# Side-chain changes in a nanobody against a GIY-YIG nuclease family protein

The starting design was a nanobody of 120 residues, modelled with all three binding loops (CDR1, CDR2 and CDR3) against a GIY-YIG nuclease family protein from Neisseriaceae. All structures and binding effects here are computed predictions, not experimental findings.

Target sequence: MSYENILLAVDTLVRSPAVDYYLIGITRDVKGRRASYNSKAIGCKLFYILETDLDADSAIEMEERLFNEVTSNKQRLLYKKYNTLKRDNSHRASFGGRKGEDSNYSVYMAVWVKED

Starting binder: DVQLVESGGGLVQAGGSLGLSCAASGTIFKYGLMGWYRQAPGKQREMVATSRGTSKTDYADSAKGRFTISRDNAKNTVYLQMNSLKPEDTAVYYCNYVRLSPSGGTESYWGQGTQVTVSS

In silico complex, binder last:
Amino acid sequence: MSYENILLAVDTLVRSPAVDYYLIGITRDVKGRRASYNSKAIGCKLFYILETDLDADSAIEMEERLFNEVTSNKQRLLYKKYNTLKRDNSHRASFGGRKGEDSNYSVYMAVWVKED
Amino acid sequence: DVQLVESGGGLVQAGGSLGLSCAASGTIFKYGLMGWYRQAPGKQREMVATSRGTSKTDYADSAKGRFTISRDNAKNTVYLQMNSLKPEDTAVYYCNYVRLSPSGGTESYWGQGTQVTVSS
Repeated sequence: MSYENILLAVDTLVRSPAVDYYLIGITRDVKGRRASYNSKAIGCKLFYILETDLDADSAIEMEERLFNEVTSNKQRLLYKKYNTLKRDNSHRASFGGRKGEDSNYSVYMAVWVKED
Repeated sequence: DVQLVESGGGLVQAGGSLGLSCAASGTIFKYGLMGWYRQAPGKQREMVATSRGTSKTDYADSAKGRFTISRDNAKNTVYLQMNSLKPEDTAVYYCNYVRLSPSGGTESYWGQGTQVTVSS
């Protein structure tokens, strides 16, 4: 798995005019997390899996590295379109997982499309 | 941290109209869910109207055709226009905001409520 390829995919999606906001997180429960984002309260219809089968340490490092990169330059669409609540409080989307024996983490990208 | 402040409640005669507003302080996400709930004495709090973004609205059956929710994300404010009011609309009306929490779940914020009293 390549961090650079994940970042390229994120950047490519974010450049779409249809994308209003996005965020990146990690989870061991893709089905549950997708359902939570698609709930009426959150309303996030698009949910992409960027990587699978990570242990907790690798997933935490990946989420942190991606978050730091996409929020590193306020002039970029990667920054401008990152979920403003998470971005402006320097909070990653996920609680950060547990170190050690936990496995089967996925990295995801949740996307809010522009209203029409 | 988000604080919600309702205004516009009061006493009105049946058939009349009232406009409620709810100003939010703090960071609000454009696609977060805002809405109006009400609670009459001895009854459970019930949804009246919700809005996600500026265009995705939902209404309780008792409110359809009489109440209109609108939202101004630039002002962090949600409104409820109530027309053709009935005595059974008498309740405390609460503003609500739901957002994605820092820990990945959801957080719900409530205002203090504003009393609406509809006399016959």

Numbering runs sequentially along each chain, without an antibody scheme. In CDR1, binder Phe29 and Tyr31 lay against the target's aromatic Tyr21 and Trp112, while binder Lys30 formed a salt bridge with target Asp20. CDR2 reached target Lys40 and Glu115, and CDR3 covered target Tyr37, Ala41, Ile42 and Leu85.

Each variant was made from the running best, initially the starting design, and its mutations were carried forward only if it ranked higher.

## The surface around target Ala41 and Ile42

Thr106→Val changed a CDR3 residue that rested against target Ile42. Honestly, the mutant looked like a large step backward in predicted binding. It could not be placed reliably on the target. Valine is close to threonine in shape but lacks its hydroxyl, so polarity may have mattered here.

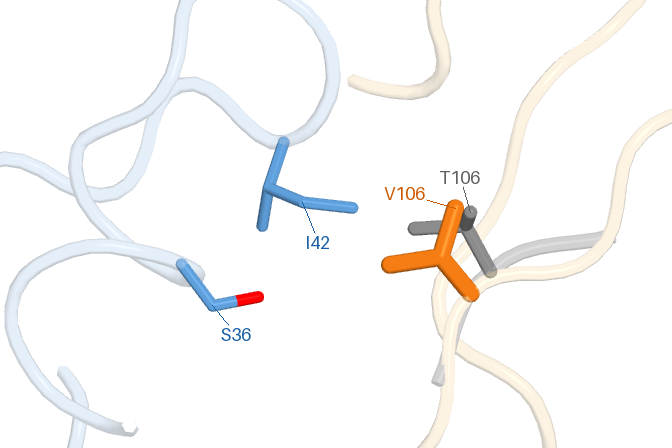
Thr106→Val near target Ser36 and Ile42, with the old side chain in gray, the new one in orange and target residues in blue. Here and below, any dashes link polar atoms that lie close in one sampled model; the text goes by what most predictions agree on, which may be fewer bonds.

Leu33→Phe put a ring where the binder's leucine met target Ala41. When it was applied, predicted contact with the target weakened sharply. No dependable arrangement emerged, perhaps because a rigid ring needed more room than this spot offered.

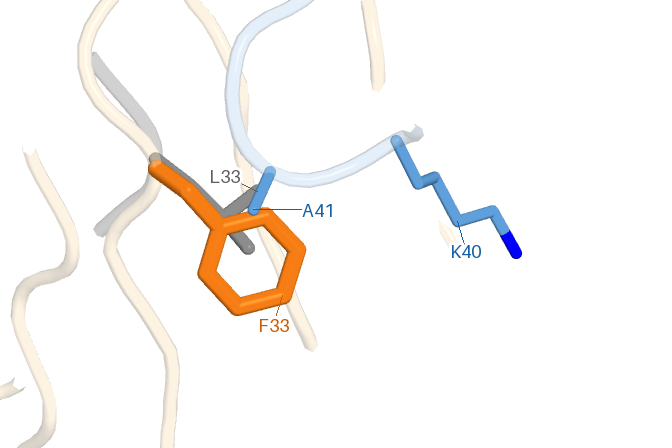
Leu33→Phe beside target Lys40 and Ala41.

Gly104→Trp added bulk at a CDR3 position with no lasting target contact. The variant looked like a worse binder than the running best in the prediction. Its placement was uncertain, but glycine permits backbone turns that other residues resist, and the loop may have needed that freedom.

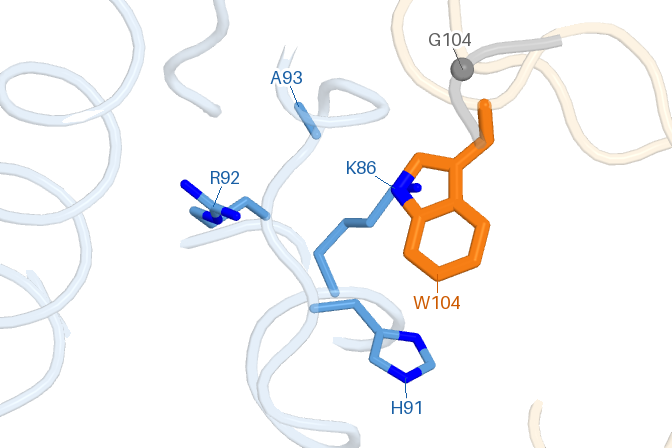
Gly104→Trp overlaid on the earlier design's pose, near target Lys86, His91, Arg92 and Ala93.

## The aromatic patch and CDR2

Phe29→Val came with Lys56→Arg. The phenylalanine had nestled against target Tyr21, Asn83 and Trp112, whereas the lysine only grazed target Glu115. Relative to the running best, the pair made the nanobody a far poorer predicted binder. The new contacts could not be trusted. Losing the ring was a plausible cause, although the two mutations were not separated.

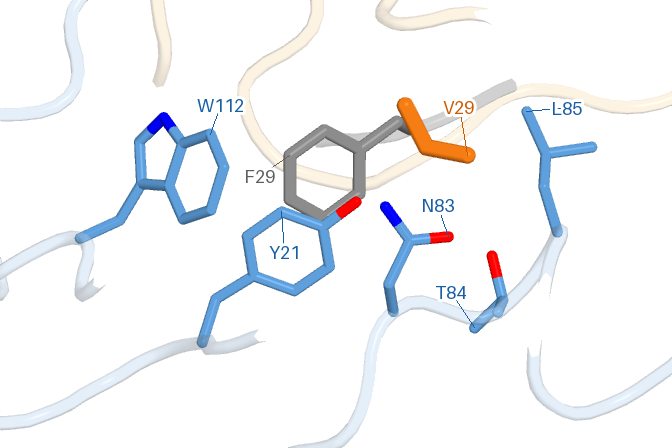
Phe29→Val among target Tyr21, Asn83 and Trp112.

Phe29→Leu put a larger aliphatic group than valine at the same patch, while Arg52→Tyr replaced a CDR2 residue lying against target Gly43. With both, the binder's modelled hold loosened greatly, leaving no convincing complex. Leucine may have been a poor substitute for a flat aromatic face, but the new tyrosine could also have been responsible.

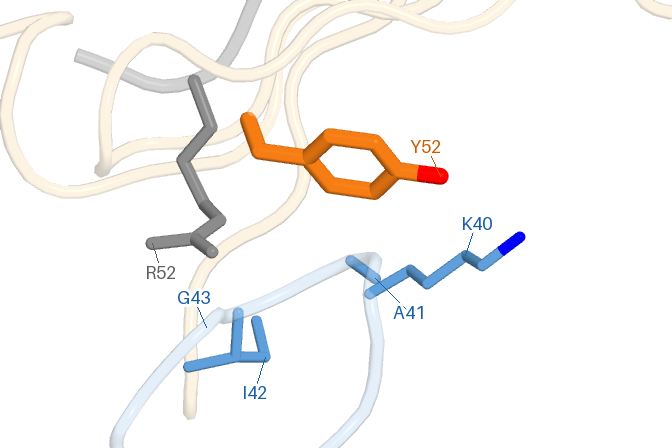
Arg52→Tyr beside the target stretch from Lys40 to Gly43.

## Around target Leu85

Tyr97→Asp exchanged a CDR3 ring that only brushed target Leu85 for a small acidic group. Binding-wise, the variant was predicted to be improved, and it became the running best.

The aspartate made no persistent target contact. Elsewhere, binder Thr27 shifted from target Leu85 to Thr84, and binder Pro102 met target Phe95. Binder Arg52 left target Gly43, and binder Ser55 lost its hydrogen bond to target Glu115. The benefit may have come indirectly from a resettling of the loops.

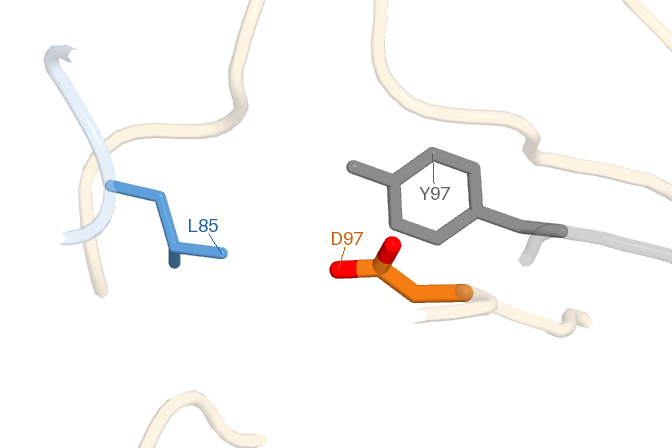
Tyr97→Asp near target Leu85.

Arg99→Gly removed a side chain that leaned on target Leu85, and Thr106→Tyr enlarged one that now just skimmed target Ala41. Frankly, the double mutant looked like a major setback in the prediction. Its position on the target was unresolved. Lost packing, a looser loop or crowding by the tyrosine could each have contributed.

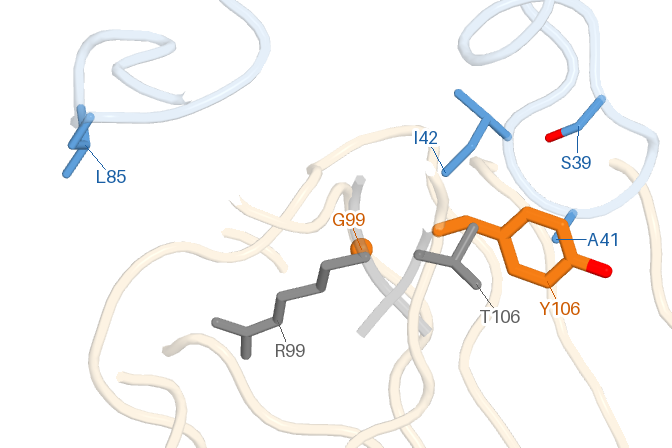
Thr106→Tyr and Arg99→Gly with target Ser39, Ala41, Ile42 and Leu85.

Gly32→Tyr gave a side chain to a CDR1 position that had no regular contact with the target. Once it was applied, computed contact with the target strengthened, and Tyr32 joined Asp97 in the running best.

The ring settled against target Ile42 and Leu85, and the tyrosine hydrogen-bonded to target Asn83. Binder Tyr31 gained a hydrogen bond to the backbone of target Val113, and binder Leu33 paired backbone to backbone with target Ala41. Some contacts lapsed, including the backbone hydrogen bond from binder Gly104 to target Ser36. Tyrosine probably suited the site because it could cover nonpolar side chains while satisfying a polar neighbour.

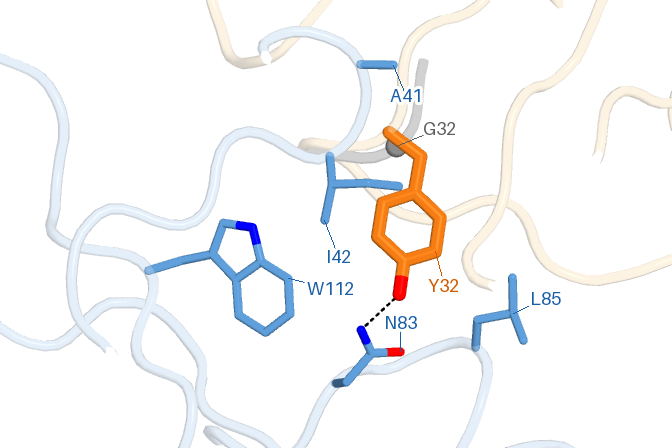
Gly32→Tyr among target Ile42, Asn83, Leu85 and Trp112.

Phe29→Tyr added a hydroxyl to the binder ring touching target Tyr21, Asn83 and Trp112. The variant looked like a much worse predicted binder than the running best and had no well-defined docking position. Since smaller aliphatic residues had also fared badly, albeit in pairs, the patch seemed to prefer an unadorned ring.

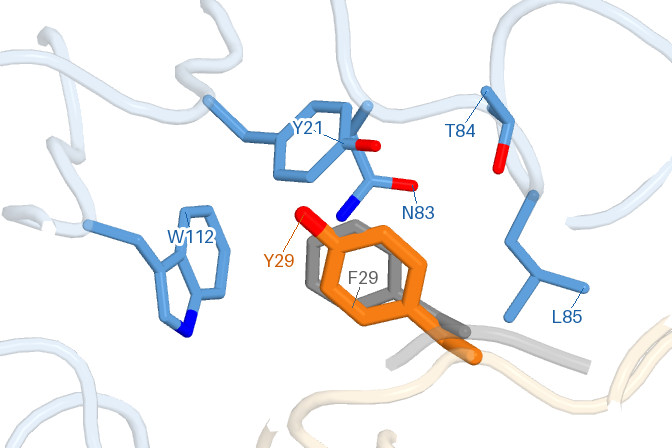
Phe29→Tyr facing target Tyr21, Asn83 and Trp112.

Arg99→Met kept a long side chain at the binder's contact with target Leu85 but removed the charge. Compared with the running best, it made the nanobody a far poorer binder in the model. No reliable contacts were available to explain this. Methionine ordinarily suits a leucine neighbour, so arginine may have supplied something beyond packing.

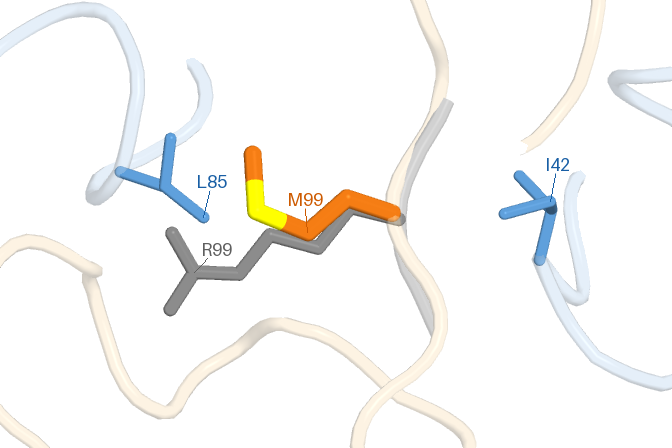
Arg99→Met overlaid on the earlier design's pose, with target Ile42 and Leu85.

Thr27→Leu and Tyr32→Trp enlarged two CDR1 residues. The threonine had touched target Thr84 and Leu85, and the tyrosine had linked target Ile42, Leu85 and Asn83. With these mutations, the predicted hold on the target slackened severely, and the geometry became uncertain. Tryptophan may have been too broad or unable to reproduce the hydrogen bond, though the leucine's share was unknown.

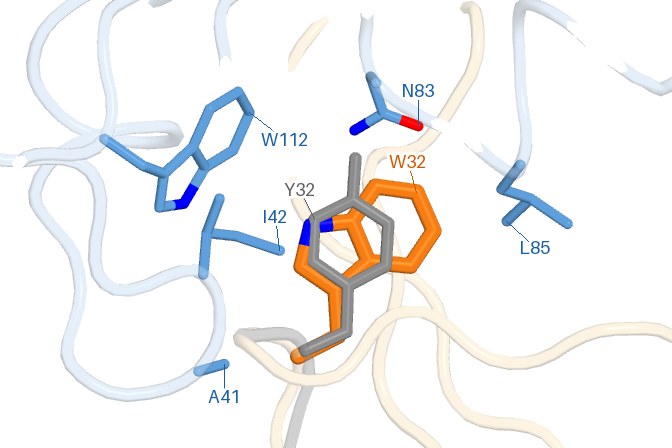
Tyr32→Trp with target Ile42, Asn83 and Leu85.

## Along target Ser36 to Ile42

Leu33→Gln and Thr106→Gln introduced two amides. The leucine had met target Ala41 through both packing and a backbone hydrogen bond, and the threonine lay against target Ile42. In binding terms, the variant was predicted to be improved, and both mutations entered the running best.

Binder Gln33 preserved the leucine's contacts, while binder Gln106 hydrogen-bonded to target Ser39. The backbones of binder Ser103 and Gly104 bonded to target Arg33 and Ser36, respectively, as binder Gly105 released that serine. A longer polar side chain at position 106 may have helped seat CDR3, but neither mutation could be credited alone.

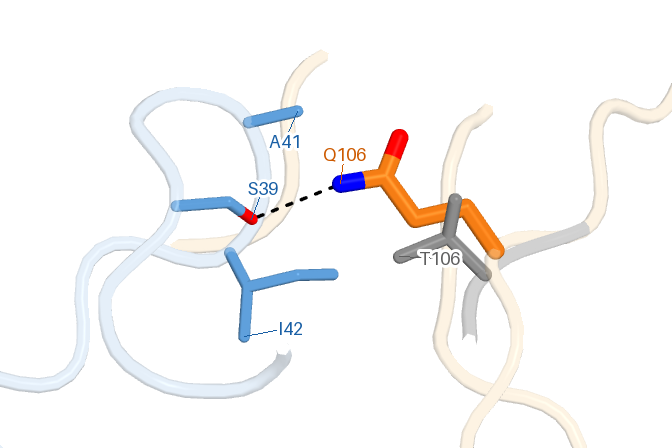
Thr106→Gln beside target Ser39, Ala41 and Ile42.

Tyr32→Leu altered the binder's link to target Ile42, Leu85 and Asn83, while Leu100→Ser shortened a residue covering target Ser36, Tyr37 and Ile42. Honestly, this mutant looked like a long step backward in the model, which found no secure fit. Both changes probably reduced nonpolar cover over target Ile42, and leucine had no hydroxyl to offer target Asn83.

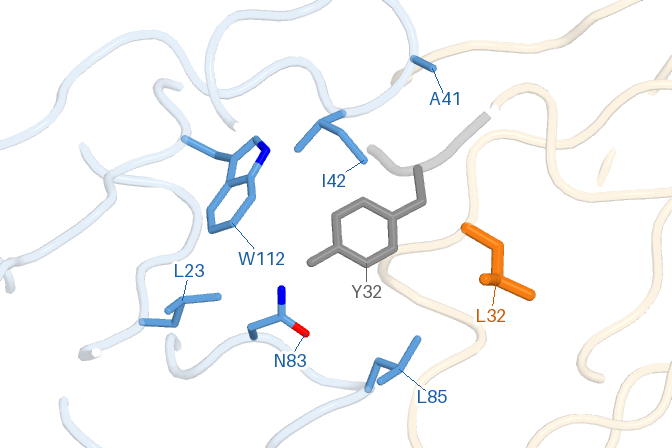
Tyr32→Leu overlaid on the earlier design's pose, among target Ile42, Asn83 and Leu85.

Gly26→Tyr changed a CDR1 position without a consistent target partner, and Arg52→Asp reversed the charge of a residue now resting on target Lys40. When both were applied, predicted contact weakened drastically. Aspartate might seem a natural partner for lysine, yet no trustworthy complex resulted. Its shorter reach or the loss of glycine's flexibility may have been the cause.

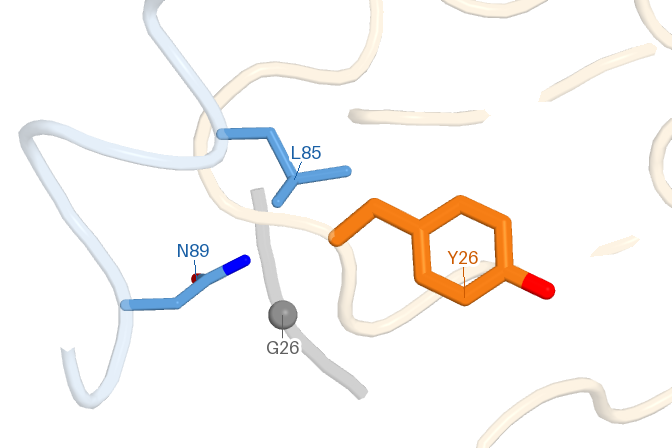
Gly26→Tyr overlaid on the earlier design's pose, near target Leu85 and Asn89.

Gly104→Gln and Gln106→Gly swapped two CDR3 residues. The glycine's backbone had bonded to target Ser36, and the glutamine to target Ser39. The variant looked like a far weaker predicted binder than the running best, with no settled orientation. The loop may have needed flexibility and polar reach at those particular positions.

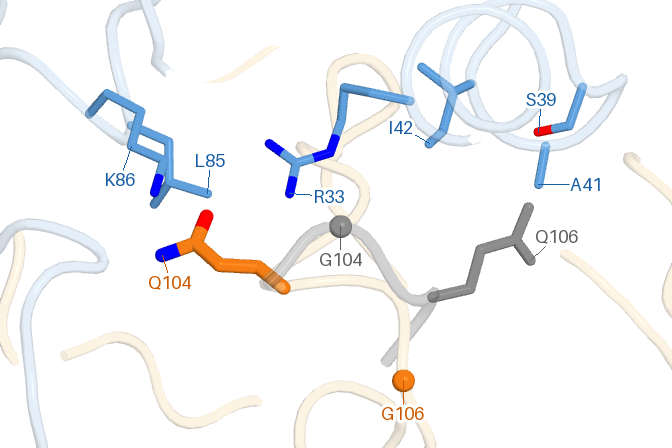
Gln106→Gly and Gly104→Gln with target Arg33, Ser39, Ala41 and Ile42.

## The centre of CDR1

Tyr31→Trp enlarged a binder ring that touched target Asp20, Tyr21, Trp112 and Glu115 and hydrogen-bonded to Asp20 and the backbone of target Val113. Relative to the running best, it made the nanobody a much poorer predicted binder.

Tryptophan kept the hydrogen bond to target Asp20 but lost the packing against it, along with the bond to Val113. Binder Thr27 and Ile28 let go of target Asp88 and Thr84, respectively, while binder Arg52 and Asp58 gained polar contacts with target Lys40. The larger ring may have nudged CDR1 out of its fit.

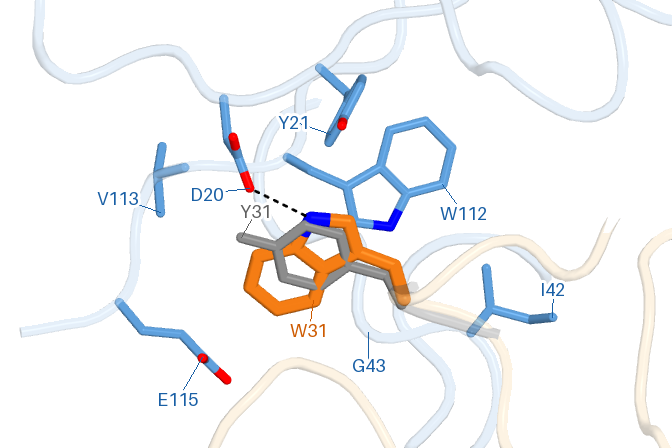
Tyr31→Trp among target Asp20, Tyr21, Trp112, Val113 and Glu115.

Tyr31→Ser removed the ring from that same network, and Gln33→Phe added one where the binder met target Ala41. With the pair, the modelled grip loosened greatly, and no clear interface remained. Serine was probably too short to replace tyrosine, but phenylalanine at position 33 had already fared badly alone.

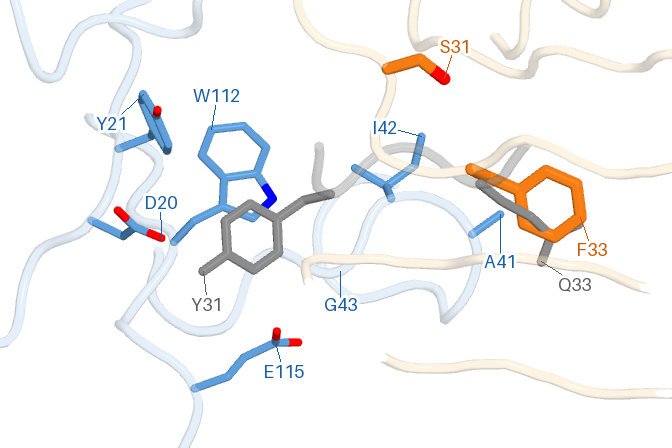
Tyr31→Ser and Gln33→Phe overlaid on the earlier design's pose, with target Asp20, Tyr21, Ala41 and Trp112.

Gln33→Trp changed only the binder residue paired with the backbone of target Ala41. Binding-wise, the variant was predicted to be heavily impaired, and its placement was doubtful. Leucine and glutamine had both been accommodated, suggesting that aromatic bulk obstructed the close approach of the two chains.

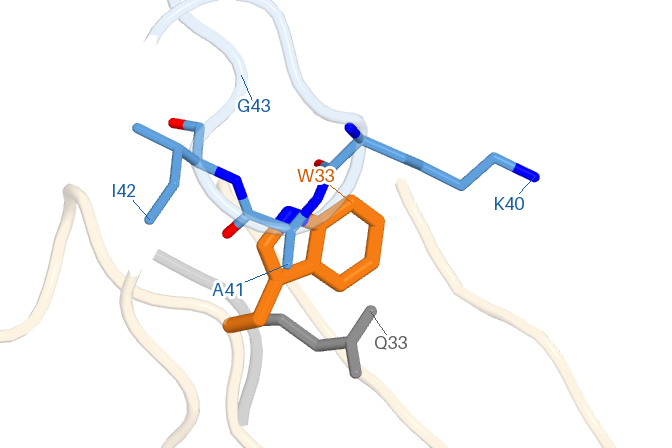
Gln33→Trp overlaid on the earlier design's pose, along target Lys40 to Gly43.

Tyr32→Gly restored the original residue in place of the ring contacting target Ile42, Leu85 and Asn83. The mutant looked like a step backward in predicted binding. Glycine only grazed target Ala41 and Ile42. Binder Phe29 picked up target Leu85, but binder Thr27 and Ile28 lost target Asp88 and Thr84. This supported the inference that the tyrosine filled useful space and steadied CDR1.

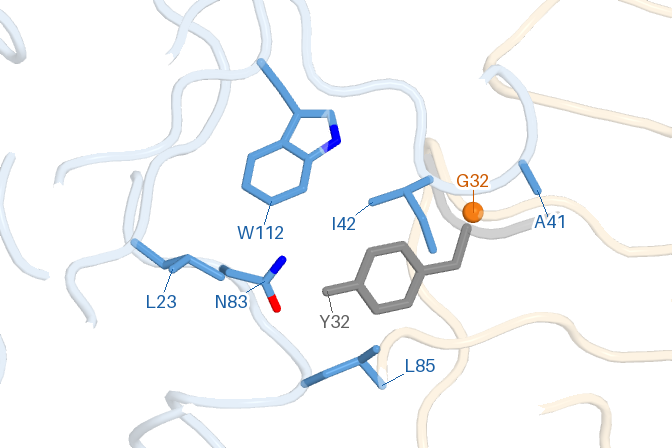
Tyr32→Gly with target Ala41, Ile42, Asn83 and Leu85.

## The interface as a whole

The best design carried Gly32→Tyr, Leu33→Gln, Tyr97→Asp and Thr106→Gln. It ranked far above the starting design, and its interface was predicted with confidence.

Final binder: DVQLVESGGGLVQAGGSLGLSCAASGTIFKYYQMGWYRQAPGKQREMVATSRGTSKTDYADSAKGRFTISRDNAKNTVYLQMNSLKPEDTAVYYCNDVRLSPSGGQESYWGQGTQVTVSS

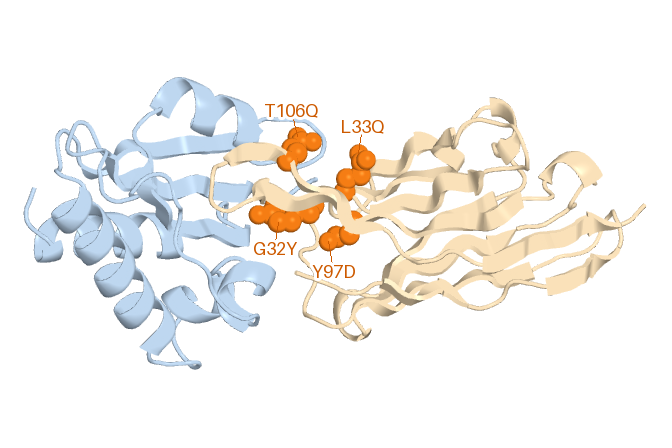
The final complex, with the target in pale blue, the binder in pale orange and side chains that differ from the start as orange spheres.

The predictions favored an interface built on specific CDR1 aromatics: phenylalanine at binder position 29 against target Tyr21 and Trp112, tyrosine at 31 bonding to target Asp20 and Val113, and tyrosine at 32 spanning target Ile42, Leu85 and Asn83. At binder position 33, they favored a flexible, nonaromatic residue beside target Ala41.

In CDR3, they favored aspartate over tyrosine at 97, arginine at 99, glycine at 104 and a polar residue at 106, where glutamine reached target Ser39. Binder Leu100 supplied nonpolar cover for target Tyr37 and Ile42, although it was never changed alone.

The changes to avoid, by these predictions, were rings at binder positions 33 and 104, tryptophan at 31, and seemingly mild swaps such as adding a hydroxyl at 29, removing one at 106 or dropping the charge at 99.